The surface the binder covers is a loop carrying two lysines, the acidic stretch that follows it, and a strand whose backbone is open to pairing, with a leucine from a helix at the margin. It belongs to the uracil-DNA glycosylase-like domain-containing protein from Ktedonobacterales; the family it is named after removes uracil from DNA. The structures and the binding changes described here were all computed by a model, and none was measured. Numbering runs sequentially along each chain as shown.

Target: MRILQPKVVLLVGTMAIEAFCGKIKLEDCIGSYIDADGTLFLPLPHPSGVSRWLNDPAHKKLHQRALMLLADWRNRYNL

The binder is a nanobody, which meets its target mainly through three loops, CDR1, CDR2 and CDR3.

Starting design: EVQLVESGGGLVQAGGSLRLSCAASGFTDSIRTTYWYRQAPGKEREWVAAINRHGRINYADSVKGRFTISRDNSKNTVYLQMNSLKPEDTAVYYCNVLALDSDLRLQPYWGQGTQVTVSS

The two are predicted to dock like this:
Amino acid sequence: MRILQPKVVLLVGTMAIEAFCGKIKLEDCIGSYIDADGTLFLPLPHPSGVSRWLNDPAHKKLHQRALMLLADWRNRYNL
Amino acid sequence: EVQLVESGGGLVQAGGSLRLSCAASGFTDSIRTTYWYRQAPGKEREWVAAINRHGRINYADSVKGRFTISRDNSKNTVYLQMNSLKPEDTAVYYCNVLALDSDLRLQPYWGQGTQVTVSS
């Protein structure tokens, strides 16, 4: 049985996230994902603001969780 | 099983007030954000207010200063206090939550809605 690779879409920064998810705070979506009809959407903080956002230790945990999800998907679907 | 139950709708004269409630059950601390939306006859559903798990709040411009969202964690209930009501506030009001599951997936859940009618 063959397993098809899902599409993975990165939602980078508040504008992209809100355009897709509606009004939501980064602390409520970073470190989680949305599955829409087999496409996996991963919210990420924008590179221009990442260092300020990461000053909060709780935000560092969320960011690491998002990166771990991405790494897991790369391993699982790199067929 | 998860449930969202809205209540507190009704008929009120312009300038009056109503308080809507959204009682949540079965979510076991998984709710990340609670929203109020509304849908007037013949219009698209529109966002009204949000409160996240940390108590951060946002409002649509059309309701700022008149509506207040709040939460009672002991009752797992989110409220929408609506003051200075206008006929254009007439709509079905919906509670919506985004909840995180054990696989880190955000899932939306919707209540059935409660009717608010504001007469002139």
């Amino acid at each position: 049985m063959r397993i098809l690779q899902p599409k993975v879409v990165l939602l980078v920064g508040t504008m992209a996230i809100e355009a897709f998810c509606g009004k939501i705070k980064l602390e409520d979506c970073i470190g989680s994902y949305i599955d829409a009809d087999g496409t996996l959407f991963l919210p990420l903080p924008h590179p221009s603001g990442v260092s300020r956002w990461l000053n909060d230790p709780a935000h560092k945990k969320l960011h690491q969780r998002a990166l771990m999800l991405l790494a897991d998907w790369r391993n699982r679907y790199n067929l | 099983e998860v449930q969202l139950v809205e209540s507190g709708g009704g008929l009120v004269q312009a300038g009056g007030s109503l308080r809507l409630s959204c009682a949540a059950s079965g979510f076991t601390d998984s709710i990340r954000t609670t929203y109020w939306y509304r849908q007037a006859p013949g219009k698209e559903r529109e966002w009204v207010a949000a409160i996240n798990r940390h108590g951060r709040i946002n409002y649509a411009d059309s309701v700022k200063g008149r509506f207040t969202i709040s939460r009672d964690n002991s009752k797992n209930t989110v409220y929408l206090q609506m003051n200075s009501l206008k006929p254009e506030d007439t709509a079905v009001y919906y509670c919506n939550v985004l909840a995180l599951d054990s696989d880190l997936r955000l899932q939306p859940y919707w209540g059935q809605g409660t009717q608010v009618t504001v007469s002139s």

In the starting model, CDR1 and CDR2 covered the lysine loop and the acidic stretch. Binder T33 hydrogen-bonded to target D28, R32 lay against D28, and the side chain of Y35 reached the backbone of target K23. N52 hydrogen-bonded to E27 and D28, while R56 paired its charge with E27 and lay along K25. CDR3 took the strand: L104 and L106 made backbone hydrogen bonds with target Y33, their side chains resting against L69 and against C29 and S32, and R105 lay over Y33 and D35. W47, from the framework, covered K23.

The first step was I57T, in CDR2. It was predicted to be advantageous, and T57 entered the working design. Neither the isoleucine nor the threonine had a steady contact with the target, so the contacts do not explain the gain.

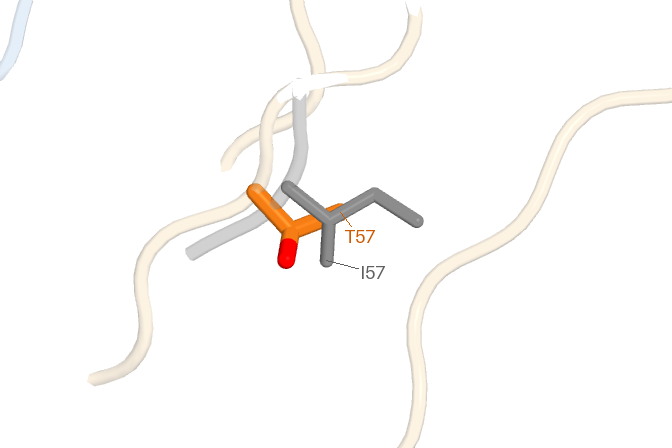
Close-up of I57T, with the old side chain in gray and the new one in orange; target residues are blue in these views, but none is close enough to be drawn here. Only one of the repeated predictions is pictured each time, with dashes for its possible hydrogen bonds; the text follows the consensus of the predictions, so the two can differ.

Next came L100F, in CDR3. The calculation strongly disfavored it, and L100 stayed. The leucine had only grazed target S32 and R65, and with phenylalanine the model could no longer place the binder with confidence. So light a contact does not account for so large a loss.

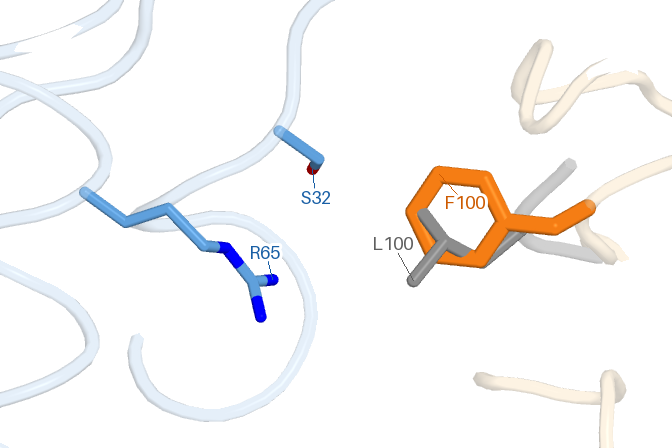
Close-up of L100F, the variant laid onto the earlier design's pose, with target residues S32 and R65.

The following step joined T33I + N52H + A99G + L104G, spread over all three loops. Together they were predicted to be severely damaging, and none was kept. In the working design N52 hydrogen-bonded to E27 and D28, and L104 lay against R65 and L69 while its backbone bonded to Y33; T33 touched I24 and D28 lightly, and A99 touched nothing steadily. The variant had no dependable placement. Glycine has no side chain to cover R65 and L69, which may have contributed, but the bundle cannot say which change did the harm.

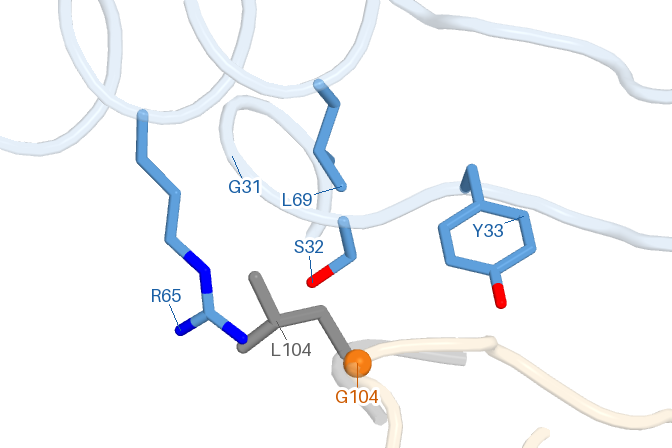
Close-up of L104G, with target residues G31, S32, Y33, R65 and L69.

T33V then changed the same CDR1 position alone. It was computed to be favorable, and V33 joined the working design. Threonine had made only slight contact with I24 and D28, whereas valine rested firmly against both, although R32 lost its contact with D28. A likely reason is that valine's nonpolar side chain suits I24 better than threonine's hydroxyl did.

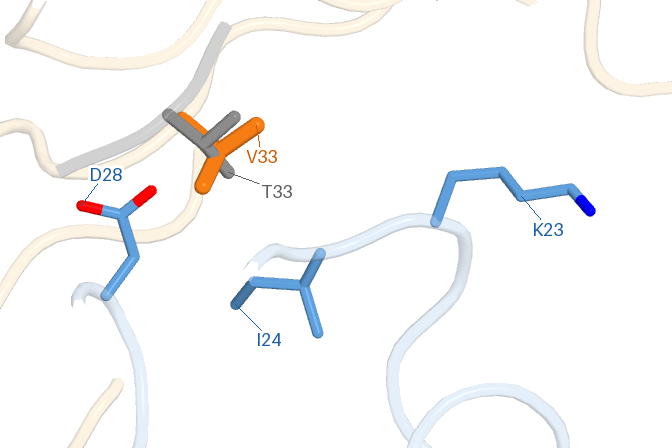
Close-up of T33V, with target residues K23, I24 and D28.

At L104I, in CDR3, the side chain changed shape but not character. The change was predicted to be deleterious, and L104 was retained. The backbone hydrogen bond with Y33 survived, and isoleucine lay against Y33 and L69 but no longer against R65. V33 also drew away from D28, even as R105 formed a charge pair with D35. The lost cover over R65 may be part of the cost.

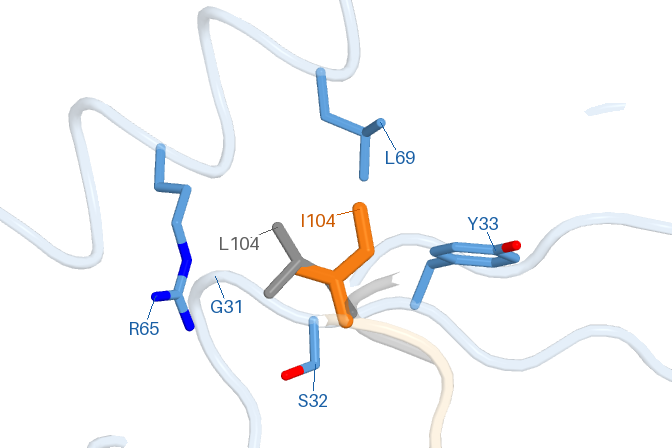
Close-up of L104I, with target residues G31, S32, Y33, R65 and L69.

L100I + R105G altered two CDR3 positions at once. The pair was predicted to destabilize the complex badly, and the working design stood. L100 had been a marginal contact with S32 and R65, while R105 hydrogen-bonded to Y33 and lay over Y33 and D35. No reliable placement emerged for the variant. Glycine removes the whole arginine side chain, a plausible source of trouble, though the two changes were not separated.

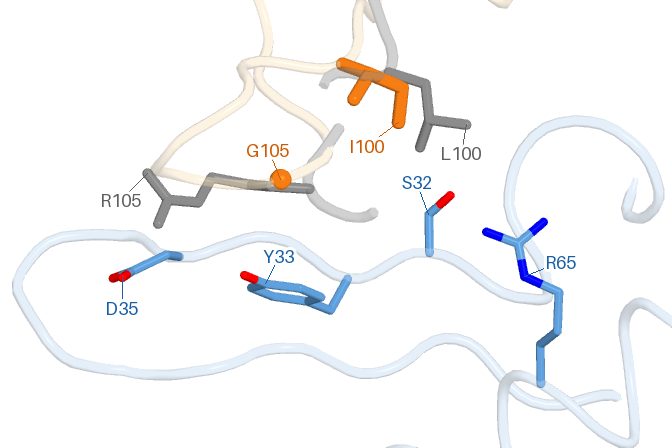
Close-up of R105G and L100I, with target residues S32, Y33, D35 and R65.

Y35N shortened a CDR1 side chain. It was disfavored by the calculation, so Y35 remained. Tyrosine had hydrogen-bonded to the backbone of K23 and lain against that lysine; asparagine made no steady contact, and L106 lost its hold on S32. The smaller side chain probably fell short of K23 in this setting.

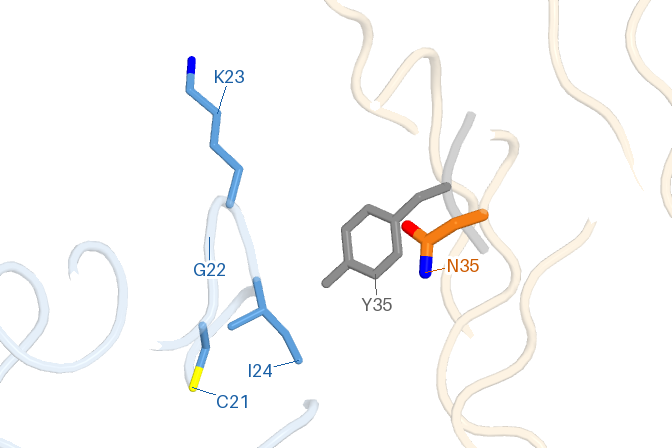
Close-up of Y35N, with target residues C21, G22, K23 and I24.

With H54R, in CDR2, the calculation saw essentially no difference: the change was predicted to be tolerated, but it was not carried forward. Histidine had rested against E27, and arginine formed a salt bridge with it instead. The new charge pair seems to have done no more than replace what the histidine already gave.

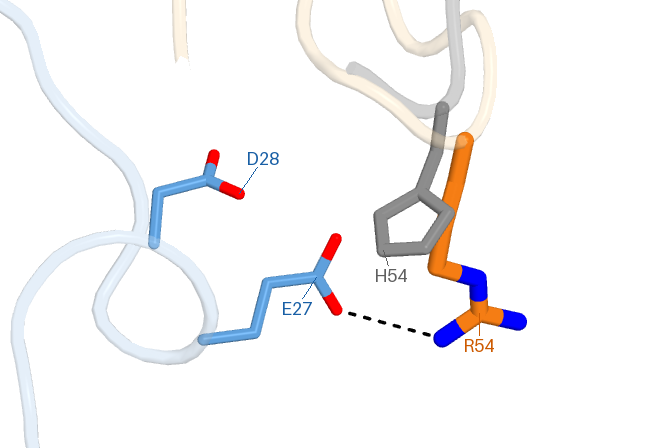
Close-up of H54R, with target residues E27 and D28.

R32G + R56V removed an arginine from CDR1 and another from CDR2. The result was predicted to be highly damaging, and both arginines stayed. R32 had only brushed D28, while R56 lay along K25. The model lost its confidence in where the binder sits. Losing a positive charge beside acidic D28 may have mattered, but nothing here divides the blame.

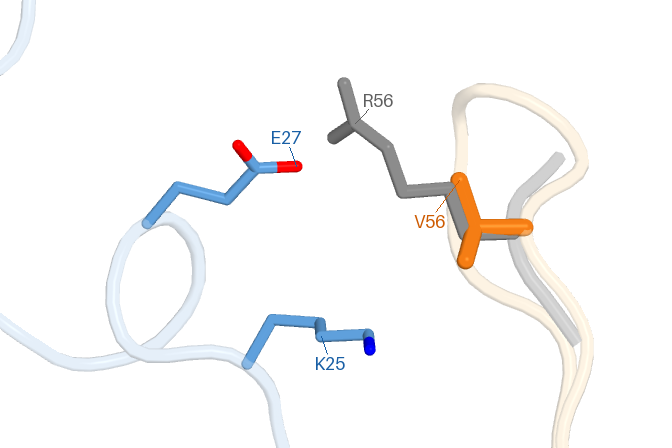
Close-up of R56V, the variant laid onto the earlier design's pose, with target residues K25 and E27.

R105I tested the CDR3 arginine position by itself. It was computed to be strongly unfavorable, and R105 was kept. The arginine had hydrogen-bonded to Y33 and covered Y33 and D35; with isoleucine, no placement could be trusted. Isoleucine has neither a positive charge to offer D35 nor a polar group for Y33, which probably explains much of the loss.

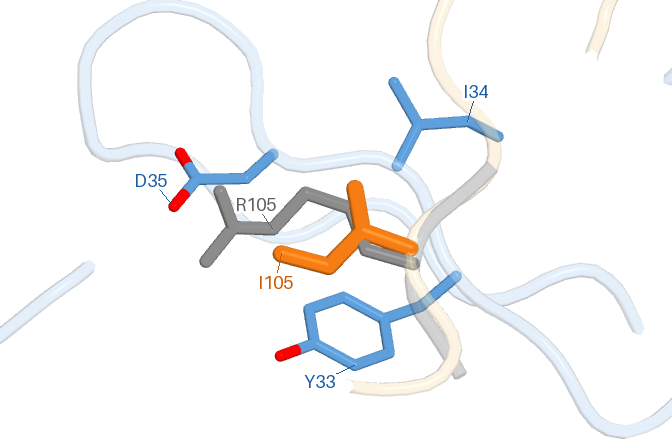
Close-up of R105I, with target residues Y33, I34 and D35.

L106F enlarged a neighboring CDR3 side chain. This too was predicted to be severely deleterious, and L106 remained. Leucine had lain against C29 and S32, with its backbone bonded to Y33, whereas the phenylalanine variant gave no settled arrangement. The aromatic ring may simply be too large for the space leucine filled.

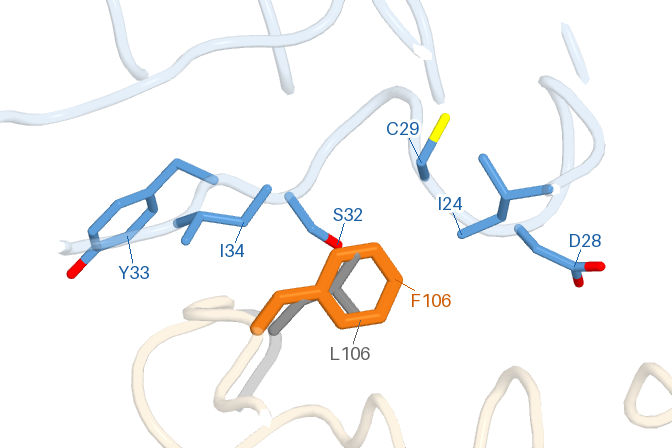
Close-up of L106F, with target residues I24, D28, C29, S32, Y33 and I34.

The next step put another aromatic there, in R56Y + L106W. The pair was heavily disfavored by the calculation, and neither change was adopted. Here the model did place the binder: Y56 still lay against K25, and W106 kept its backbone bond to Y33 while spreading over C21, I24, C29 and I34. R32, however, came close to R65, another positive charge. That repulsion may have cost something, but the contacts do not explain so large a drop.

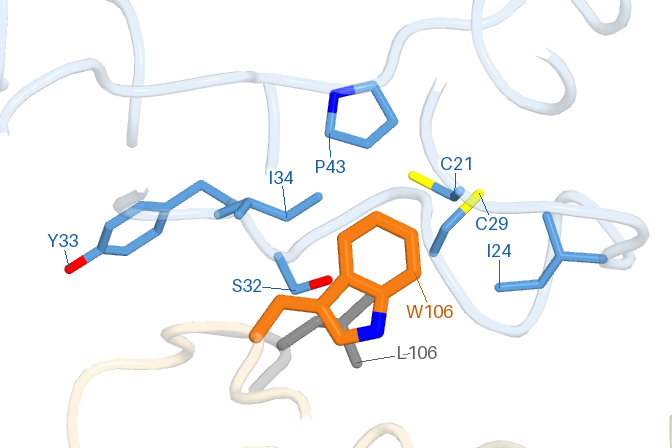
Close-up of L106W, with target residues C21, I24, C29, S32, Y33, I34 and P43.

N52K + R56Y changed two CDR2 positions. Together they were predicted to be unfavorable, so N52 and R56 stayed. K52 gained salt bridges with E27 and D28 in place of asparagine's hydrogen bonds, but Y56 lost K25, V33 lost I24, and Y35 left K23 for I24 and D28. The added charge pairs apparently did not repay the contacts given up around them.

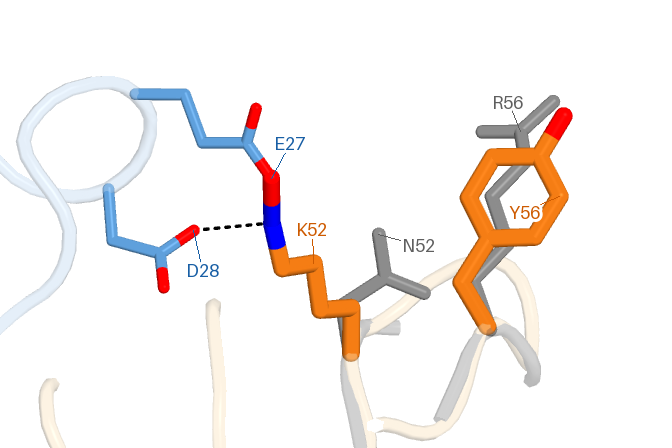
Close-up of N52K and R56Y, the old binder laid onto the new pose, with target residues E27 and D28.

N52D + L100F + D103G + R105K reached across CDR2 and CDR3. The set was predicted to be damaging, and the working design was unchanged. F100 lay against S32, and K105 still covered Y33 and D35 but without arginine's hydrogen bond to Y33; D103 had been a faint contact with Y33, and G103 made none. D52 sat near D28, where two negative charges would repel, a probable penalty among several possible ones.

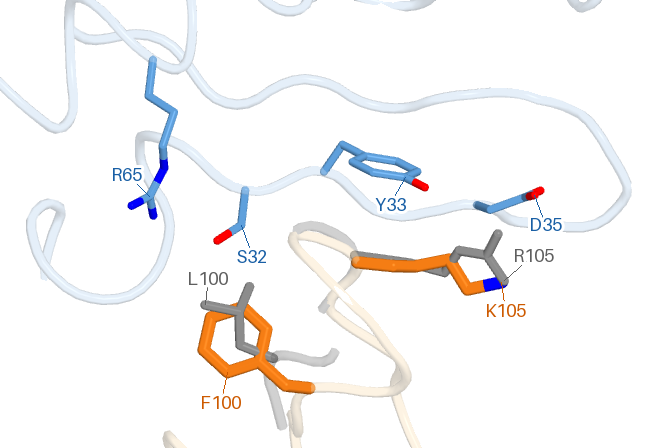
Close-up of R105K and L100F, with target residues S32, Y33, D35 and R65.

N58S + L98K + L100P + L106N replaced one CDR2 residue and three CDR3 leucines. The calculation turned strongly against the combination, and all four original residues were retained. L106 had lain against C29 and S32; N58, L98 and L100 had made only slight contact, with K25, with I24, and with S32 and R65. The variant's position on the target was left unresolved. Trading nonpolar leucines for polar or charged residues may have weakened the CDR3 contact, but no single change can be singled out.

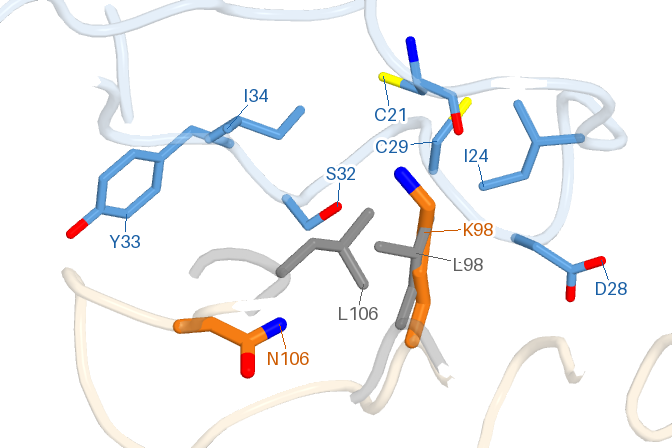
Close-up of L106N and L98K, the variant laid onto the earlier design's pose, with target residues C21, I24, D28, C29, S32, Y33 and I34.

L104I returned, this time as L104I + Q107R. The pair was predicted to be beneficial, and both changes entered the working design. I104 again kept its backbone bond to Y33 and lay against Y33 and L69 rather than R65. Q107 had touched nothing steadily, while R107 formed a salt bridge with D35, as did R105. N52 lost its bond to E27 and its packing against D28. Since L104I alone had been unfavorable, the arginine's charge pairing with D35 is the likelier source of the gain.

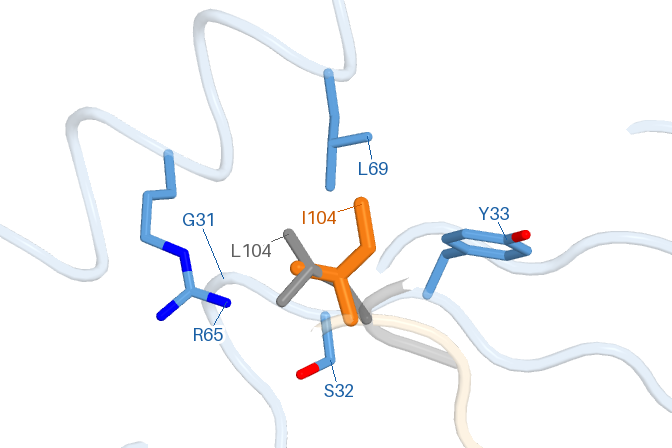
Close-up of L104I, with target residues G31, S32, Y33, R65 and L69.

R32H + R53G + R105F + R107D then replaced arginines in all three loops. The outcome was predicted to be very damaging, and all four arginines stayed. R53 and R107 had held salt bridges with D28 and D35, R105 had both covered D35 and paired with it, and R32 had touched D28 lightly. The binder could not be placed with any assurance. Removing positive charge near acidic residues, and setting D107 near D35, probably hurt, though the shares are unknown.

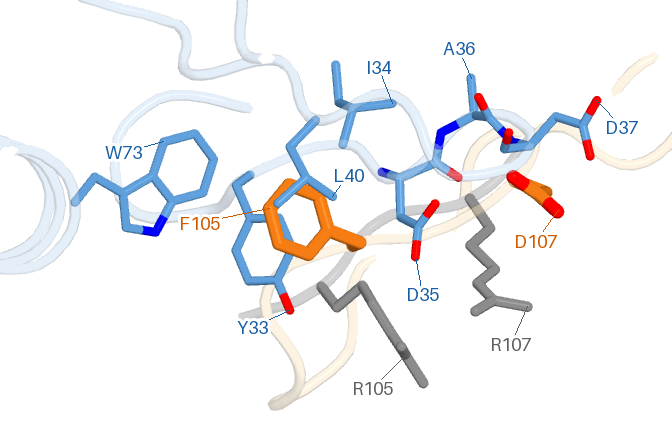
Close-up of R105F and R107D, the variant laid onto the earlier design's pose, with target residues Y33, I34, D35, A36, D37, L40 and W73.

D29S + Y35N + R56S + A99L changed CDR1, CDR2 and CDR3 together. The combination was predicted to stabilize the complex, and all four changes were taken up. N35 gave up Y35's contacts with G22 and K23 but hydrogen-bonded to the backbone of C21. S56 touched I24 and K25 lightly, where R56 had brought its positive charge close to K25. V33 regained D28, and A50 and N52 came to rest against I24. Positions 29 and 99 had no steady contact before or after. Relief of the repulsion at K25 may have helped, but the gain belongs to the set.

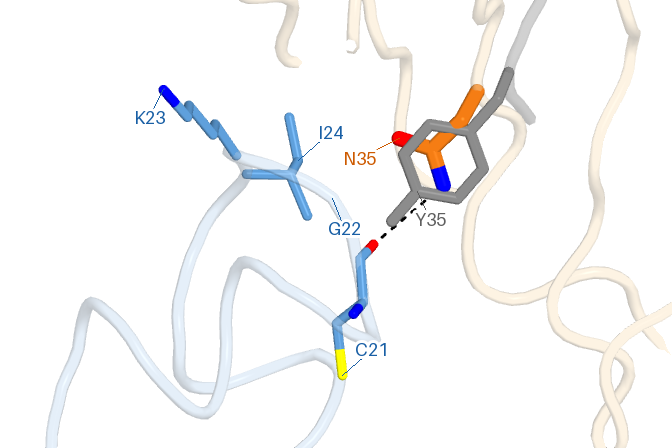
Close-up of Y35N, with target residues C21, G22, K23 and I24.

This last working design was the best overall, and its predicted advantage over the starting design was large. It carries D29S, T33V, Y35N, R56S, I57T, A99L, L104I and Q107R.

Final design: EVQLVESGGGLVQAGGSLRLSCAASGFTSSIRVTNWYRQAPGKEREWVAAINRHGSTNYADSVKGRFTISRDNSKNTVYLQMNSLKPEDTAVYYCNVLLLDSDIRLRPYWGQGTQVTVSS

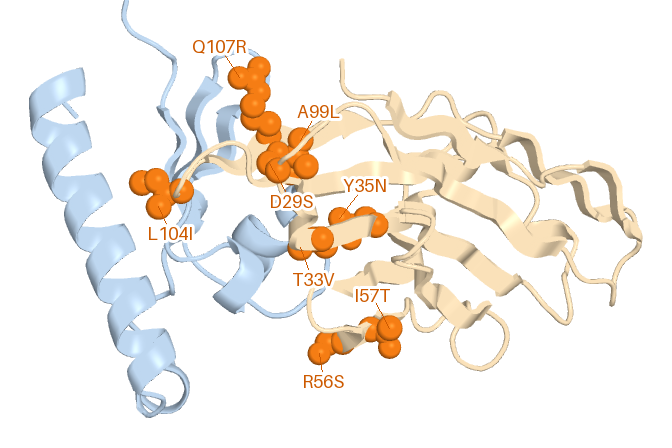
The whole final complex, with the target in pale blue, the binder in pale orange, and the side chains that differ from the start shown as orange spheres.

What the predictions favor is a binder that pairs with the strand at Y33 and answers the charges on either side of it. In CDR3, position 104 wants a leucine or isoleucine against L69, with its backbone bonded to Y33; isoleucine was favored only alongside R107. Position 106 wants leucine: phenylalanine alone was strongly unfavorable, and tryptophan and asparagine both failed in combinations. Position 105 wants arginine over Y33 and D35, since isoleucine alone was very damaging and every set that replaced the arginine lost ground. R107 adds a second positive charge at D35. L100 is best left alone, even though its contact is slight.

In CDR1, V33 suits I24 and D28, and R32 offers positive charge to D28. Position 35 depends on its surroundings: asparagine was unfavorable alone but part of a favorable set, where it reached the backbone of C21. In CDR2, N52 serves D28 and I24, while lysine and aspartate there appeared only in losing sets. A small serine at 56 avoids crowding K25 with positive charge, though its own effect was never isolated. Position 54 accepts histidine or arginine, and T57 helped for reasons the contacts do not show.

The predictions warn most clearly against extra bulk at 106 and the loss of arginine at 105. More tentatively, they advise against negative charge facing D28 or D35, and against counting a new salt bridge as a gain before checking what its neighbors lose.